Q: What chemical problem does this site on the Paenibacillus inhibitor I9 domain-containing protein pose?

A: A nanobody must cover exposed hydrophobic side chains on helices, a strand and a loop, while accommodating polar and charged groups among them. All structures and binding outcomes here come from computation, not measurement.

Q: The sequences, numbered sequentially along each chain, are these.

Target: MTKDEIIEVKASVGALKVDQIEKYINTNHKDFLNPENKKVIVYIEEPLVNLAPEQLQKLSKIKNMGAIVVNSLEELKGVL

Starting nanobody: QVQLVETGGGLVQPGGSLKLSCAASGSLSLFDTIGWYRQAPGKQRELVATMTNKGGTKSEDSVKGRFTISRDNAKNTVYLQMNSLKPEDTAVYYCNARFNLFTTLDYWGQGTQVTVSS

Folding the sequences together gives this model.
């Protein structure tokens, strides 16, 4: 399942670290981790409801980098 | 935590004008689509006008030429200028903001009543 994808599973938006996702996407990162250029999927387990502006900003940053953000196993299956 | 607050509704005679405002507690630039919906008594909520973050607009045919959506990002506010109002425009008007992930997150205001009557 992971030959074509990097899947980062987080319990919440609070557990998500933008720099960790950047390591999978930014080829100029000193700790770059994705030489095969795999699709990067971030799966957030907690429901994405009533988000604060700073949580939306965090999700916007990783979305704009090119990560796919999903919030359920059904959505995850849809992007594999 | 994101909040949307509509103002500017009220009672107006046919042919009159109103300007609705929707103030957001967060930056409007975070959202992919912002705009206005309405719900008349006994009807489903329907699109009135929306604007994408790239400036594209979409509106219901019955309001084209009469209603104009605009925004002021510095004030985190979206507007609906309503001209040539008709009794059939009577509804609760809702502000909406959408944030697109794999699926869409929607944020809604509480609504403001617009009543067009003599």
């Amino acid at each position: 399942m992971t030959k074509d994808e990097i899947i980062e599973v987080k319990a919440s938006v609070g557990a998500l670290k933008v720099d960790q996702i950047e390591k999978y996407i930014n080829t100029n990162h000193k700790d770059f981790l994705n030489p095969e250029n795999k699709k990067v999927i971030v799966y957030i387990e907690e429901p994405l409801v009533n988000l604060a502006p700073e949580q939306l900003q965090k999700l916007s940053k990783i979305k704009n980098m090119g990560a796919i953000v999903v919030n359920s196993l059904e959505e995850l299956k849809g992007v594999l | 935590q994101v909040q949307l607050v509509e103002t500017g509704g009220g009672l107006v005679q046919p042919g009159g004008s109103l300007k609705l405002s929707c103030a957001a507690s967060g930056s409007l630039s975070l959202f992919d689509t912002i705009g206005w919906y309405r719900q008349a008594p006994g009807k489903q909520r329907e699109l009135v006008a929306t604007m994408t973050n790239k400036g594209g607009t979409k509106s219901e045919d019955s309001v084209k030429g009469r209603f104009t959506i605009s925004r002021d990002n510095a004030k985190n506010t979206v507007y609906l200028q309503m001209n040539s109002l008709k009794p059939e425009d009577t509804a609760v008007y809702y502000c909406n903001a959408r944030f697109n992930l794999f699926t869409t997150l929607d944020y809604w205001g509480q609504g403001t009543q617009v009543t067009v009557s003599s």

Each design is compared with the best so far, the reference. What does F99L do in the binder's CDR3?

A: Phe99 lies against target Leu56, Leu59 and Ser60. With leucine, predicted affinity falls and the binding position becomes uncertain. The smaller side chain may cover this helix less well in the starting loop.

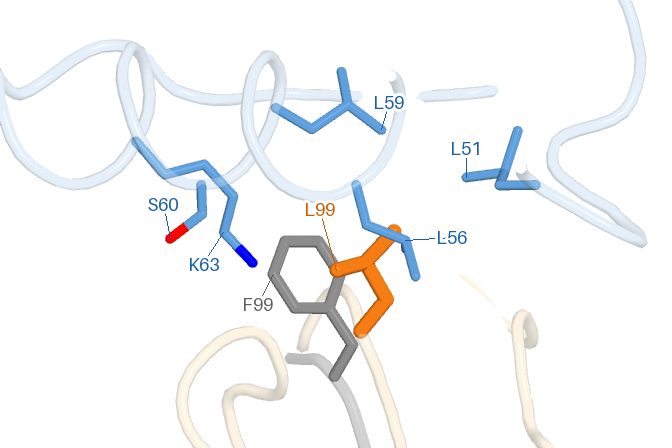
F99L near target Leu56, Leu59 and Ser60, with the old side chain gray, the new orange and target residues blue. The close-ups each come from a single predicted structure, whose polar contacts are dashed; the description keeps to bonds found in a majority of the models.

Q: And F99M, at the same helix contact?

A: It is predicted to bind worse, with no reliable placement. Methionine's flexibility may be a cost.

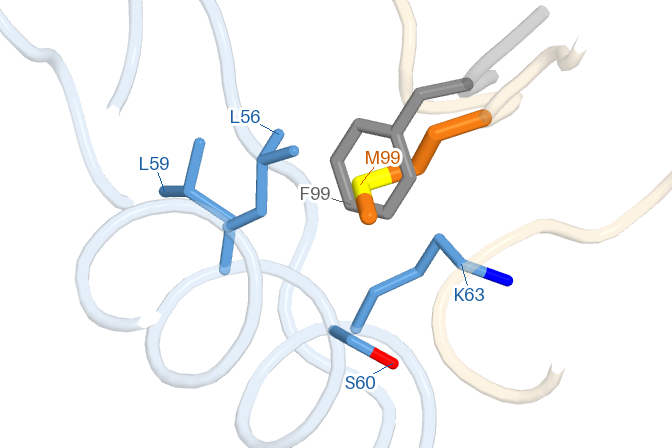
F99M near target Leu56, Leu59 and Ser60.

Q: What about F99W, F102Y and L105A?

A: Also in CDR3, Phe102 makes a backbone hydrogen bond with target Val69 and touches Val70, Glu75, Gly78 and Val79; Leu105 meets target Leu48. The combination is computed to be unfavorable. Its geometry is uncertain, and no single substitution can be blamed.

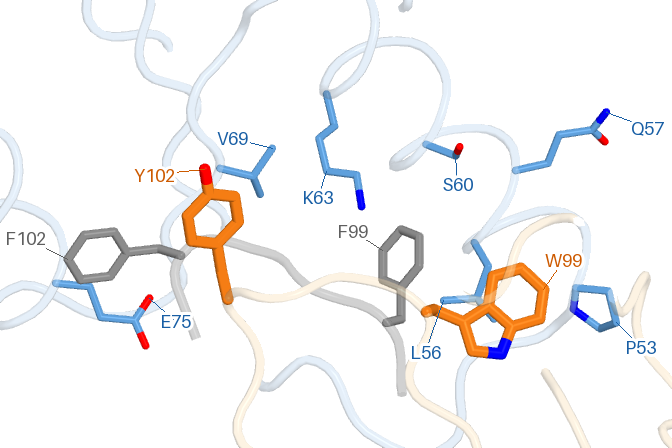
F99W and F102Y, overlaid on the reference pose, near target Leu56 and Val69.

Q: What if F99S replaces the ring facing the target helix?

A: Predicted affinity falls sharply, and no dependable pose emerges. Small, polar serine probably leaves the target's leucines uncovered.

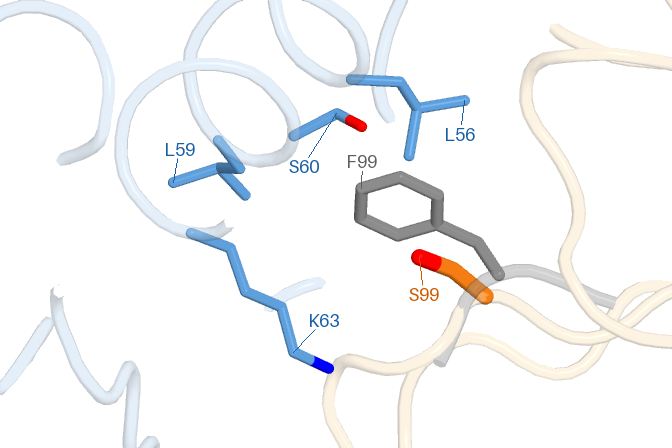
F99S near target Leu56, Leu59 and Ser60.

Q: How about N100G with L105I?

A: In CDR3, Asn100 hydrogen-bonds to target Lys63 through backbone, and Leu105 contacts target Leu48. The pair is expected to reduce affinity. The pose is unresolved; added flexibility or altered branching could be responsible.

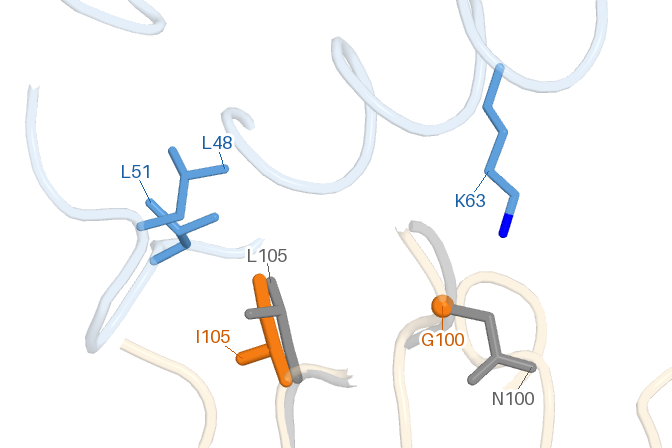
N100G and L105I near target Lys63 and Leu48.

Q: And G26A with D32Q in CDR1?

A: Gly26 grazes target Pro53, and Asp32 forms a salt bridge with target Lys63. Predicted affinity is lower. Ala26 rests on Pro53 and binder Leu30 reaches target Leu56, but Gln32 has no lasting partner and binder Leu105 leaves Leu48. Losing the charge pair may outweigh the gains.

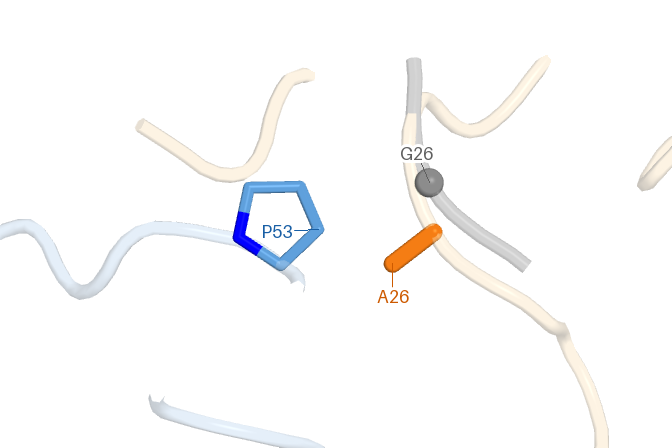
G26A beside target Pro53.

Q: What does N100D do at the backbone link to target Lys63?

A: Predicted affinity is essentially unchanged, so the reference stays. Asp100 touches Lys63, binder Phe99 takes over the hydrogen bond, and Leu30 gains helix contacts. Binder Val2 loses its hold on target Leu51 and Pro53, and Leu101 leaves target Val69. These shifts may cancel.

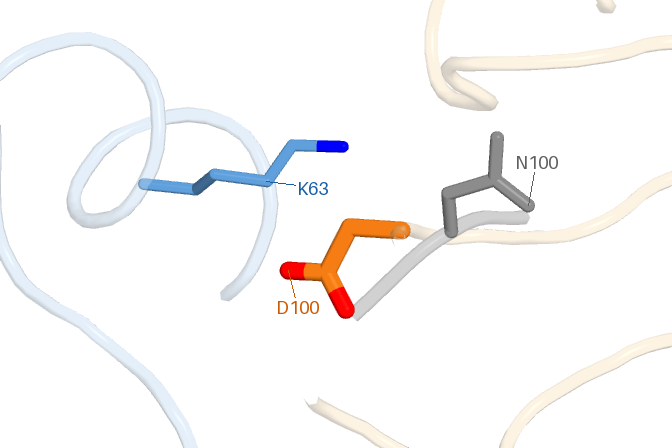
N100D beside target Lys63.

Q: What about L101P and L105S?

A: These CDR3 leucines cover target Val69 and Leu48, respectively. The design is predicted to bind much worse and cannot be placed reliably. Proline may distort the loop, while serine gives up hydrophobic surface.

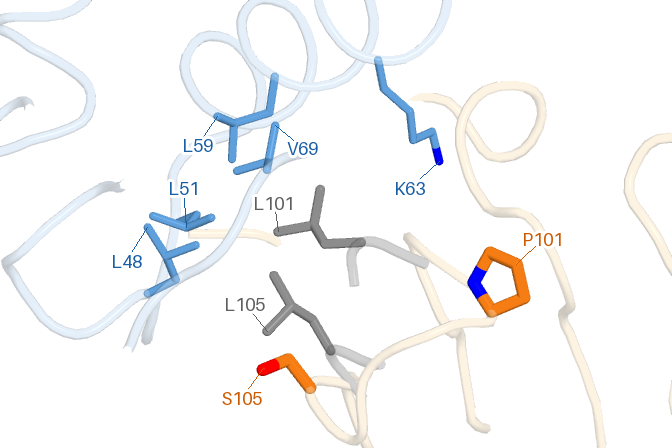
L101P and L105S, overlaid on the reference pose, near target Val69 and Leu48.

Q: And D32A, N100Q and Y107F?

A: Asp32 and Asn100 engage target Lys63; CDR3's Tyr107 brushes target Leu51 and Leu56. The set is computed to be strongly unfavorable, with its pose in doubt. Removing the salt bridge is one plausible cause.

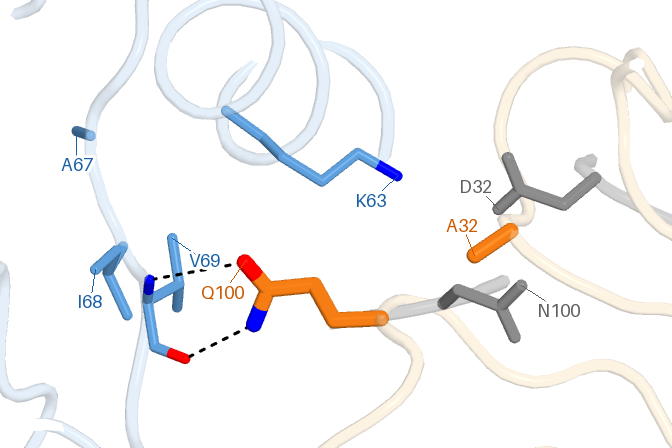
D32A and N100Q near target Lys63.

Q: What does F99Y do?

A: It adds a hydroxyl to the ring facing target Leu56, Leu59 and Ser60. Predicted affinity falls. The placement is unclear, but the hydroxyl may be awkward to bury.

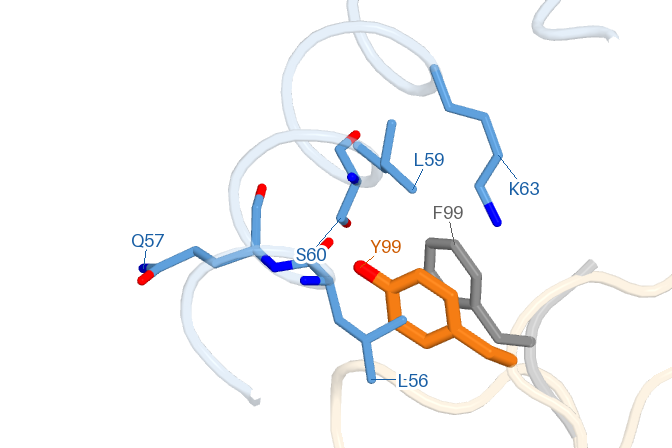
F99Y, overlaid on the reference pose, near target Leu56, Leu59 and Ser60.

Q: How about F102V with T103G?

A: Phe102 spans the target's strand and the helix bearing Glu75, which CDR3's Thr103 also touches. This design is predicted to bind better and becomes the reference. Val102 keeps target Val70, Glu75 and Val79 but loses Gly78 and the Val69 hydrogen bond; Gly103 only skims Glu75. The contacts do not explain the gain.

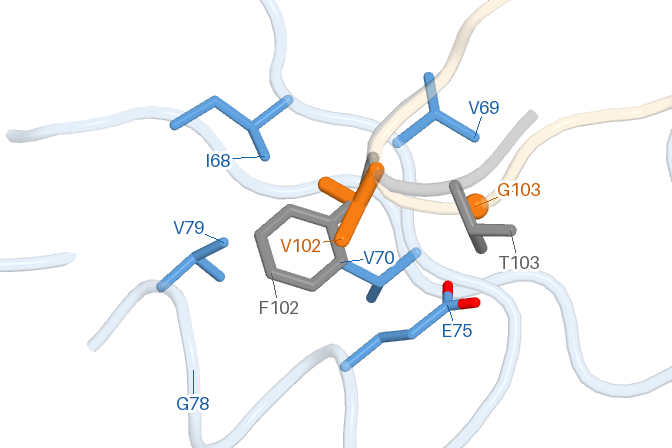
F102V and T103G near target Val70, Glu75 and Val79.

Q: And D32G with L105M?

A: Asp32 pairs with target Lys63, and Leu105 sits against target Leu48. The substitutions are expected to reduce affinity greatly. No clear pose results, and the missing charge is again a suspect.

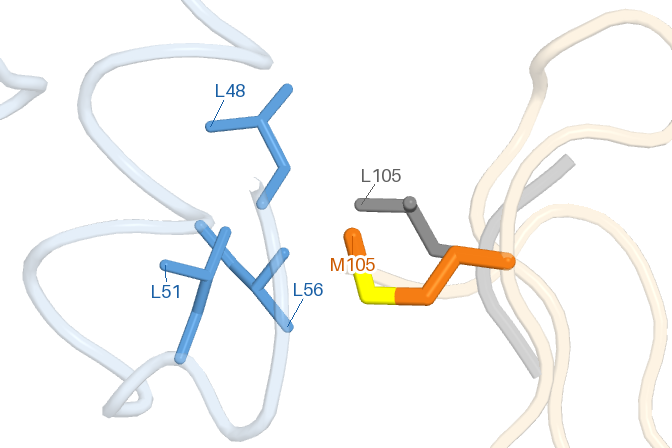
L105M, overlaid on the reference pose, near target Leu48 and Leu51.

Q: What about F99L, N100E and T104S?

A: Phe99 covers the target helix, Asn100 bonds to target Lys63, and CDR3's Thr104 has no steady partner. Predicted affinity rises, and all three are carried forward. Leu99 touches Ser60, Glu100 grazes Lys63, and Ser104 stays free. Binder Leu101 gains Lys63, while Val102 contacts Val69 and restores the backbone bond. The loop may seat better; since F99L alone was predicted to be unfavorable, its effect seems to depend on its neighbors.

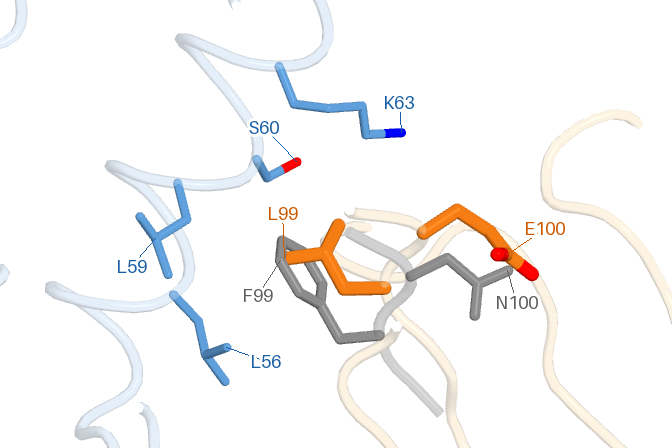
F99L and N100E near target Ser60 and Lys63.

Q: And L30R, F31I and L101Y?

A: In CDR1, Leu30 touches target Gln57 and has a backbone hydrogen bond to Ser60, while Phe31 meets target Leu56. Leu101 contacts target Lys63 and Val69. Predicted affinity is much lower. Arg30 loses the hydrogen bond, Ile31 keeps Leu56, and Tyr101 trades Lys63 for Leu48 and Asn71. Despite gains elsewhere, binder Val2, Val102 and Leu105 each lose hydrophobic contact. Tyrosine may displace its neighbors, or arginine may be repelled by Lys63.

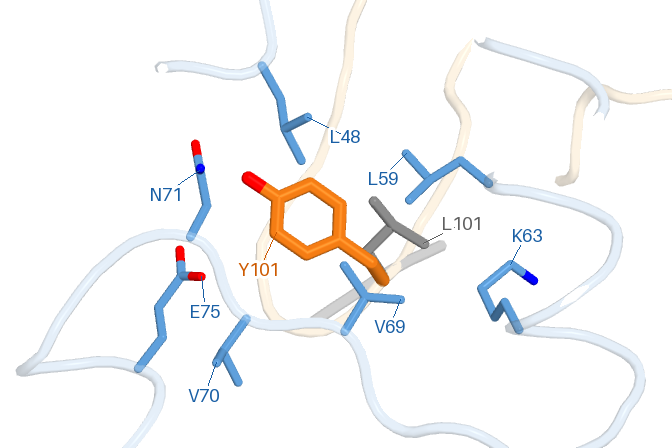
L101Y near target Leu48, Val69 and Asn71.

Q: What about D32A, L99Q and V102G?

A: Asp32 pairs with target Lys63, Leu99 touches target Ser60, and Val102 holds the target strand and nearby helix. The design is computed to be highly unfavorable, without a trustworthy pose. It probably sacrifices both charge pairing and hydrophobic cover.

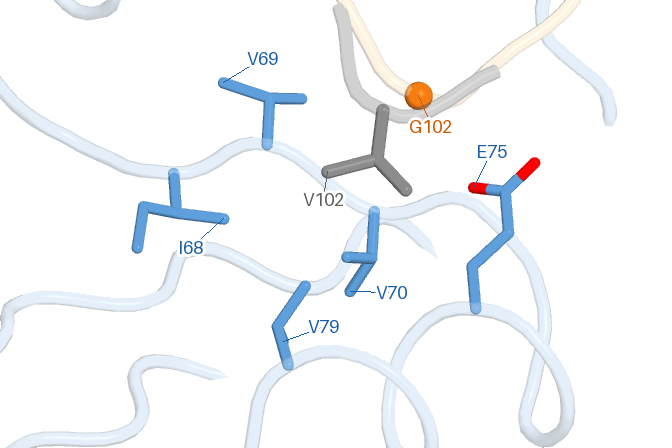
V102G, overlaid on the reference pose, near target Val69, Val70 and Val79.

Q: And L30D?

A: Leu30 lies by target Gln57 and bonds through backbone to Ser60. Aspartate is expected to enhance affinity greatly, making this the reference. Asp30 keeps both interactions and fits against Ser60, while binder Leu99 gains target Leu56. A short acid likely suits these polar neighbors and the nearby Lys63, although it forms no salt bridge.

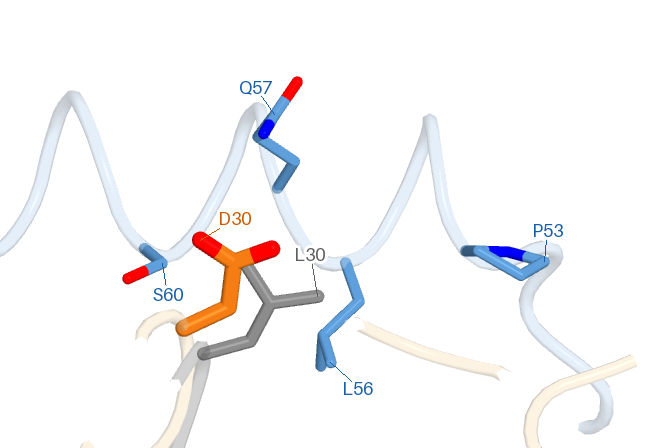
L30D near target Gln57 and Ser60.

Q: What do L99F and V102I do?

A: Leu99 now covers target Leu56, Leu59 and Ser60; Val102 bonds to target Val69 and touches Val70, Glu75 and Val79. Predicted affinity falls steeply. Phe99 adds Lys63 and binder Glu100 bonds to it, but Ile102 retains only Glu75. Binder Asp30 gains Leu56 but loses its Ser60 bond, and Leu101 leaves Lys63. The combined bulk may pry the loop off the strand.

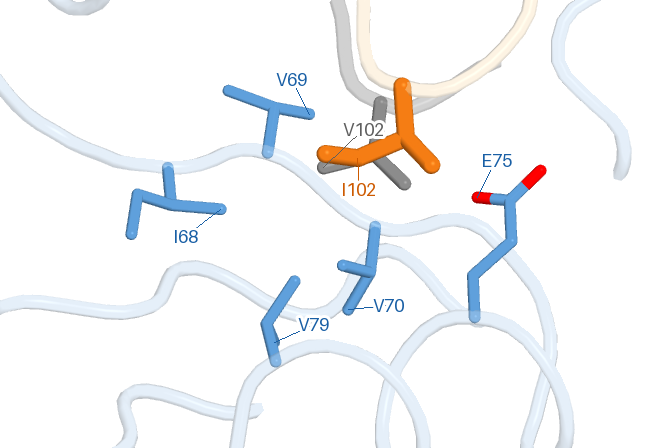
V102I near target Val69, Val70 and Glu75.

Q: Which design is best overall?

A: The one carrying L30D, F99L, N100E, F102V, T103G and T104S. It is predicted to bind far better than the start, with a confidently modelled interface.

Final nanobody: QVQLVETGGGLVQPGGSLKLSCAASGSLSDFDTIGWYRQAPGKQRELVATMTNKGGTKSEDSVKGRFTISRDNAKNTVYLQMNSLKPEDTAVYYCNARLELVGSLDYWGQGTQVTVSS

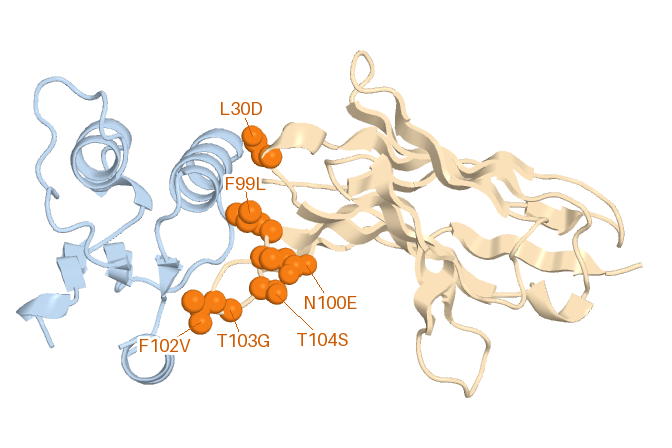
The final complex, with the target pale blue, the binder pale orange and side chains that differ from the start as orange spheres.

Q: What does this target want from a binder?

A: The predictions favor hydrophobic cover for target Leu56 and its surroundings, supplied by binder Val2, Phe31, Leu99 and Tyr107, with Leu105 on target Leu48. Leu101 and a compact Val102 cover target Val69, and backbone hydrogen bonds join Val102 to Val69 and Val2 to target Leu51. Acids suit the polar part of the helix: Asp30 by target Gln57 and Ser60, and Asp32 paired with Lys63.

They disfavor polar side chains at binder position 99 and, in the reshaped loop, enlarging 99 and 102 together. Designs that replace Asp32, Leu101 or Leu105 all have lower predicted affinity, though each also carries other substitutions.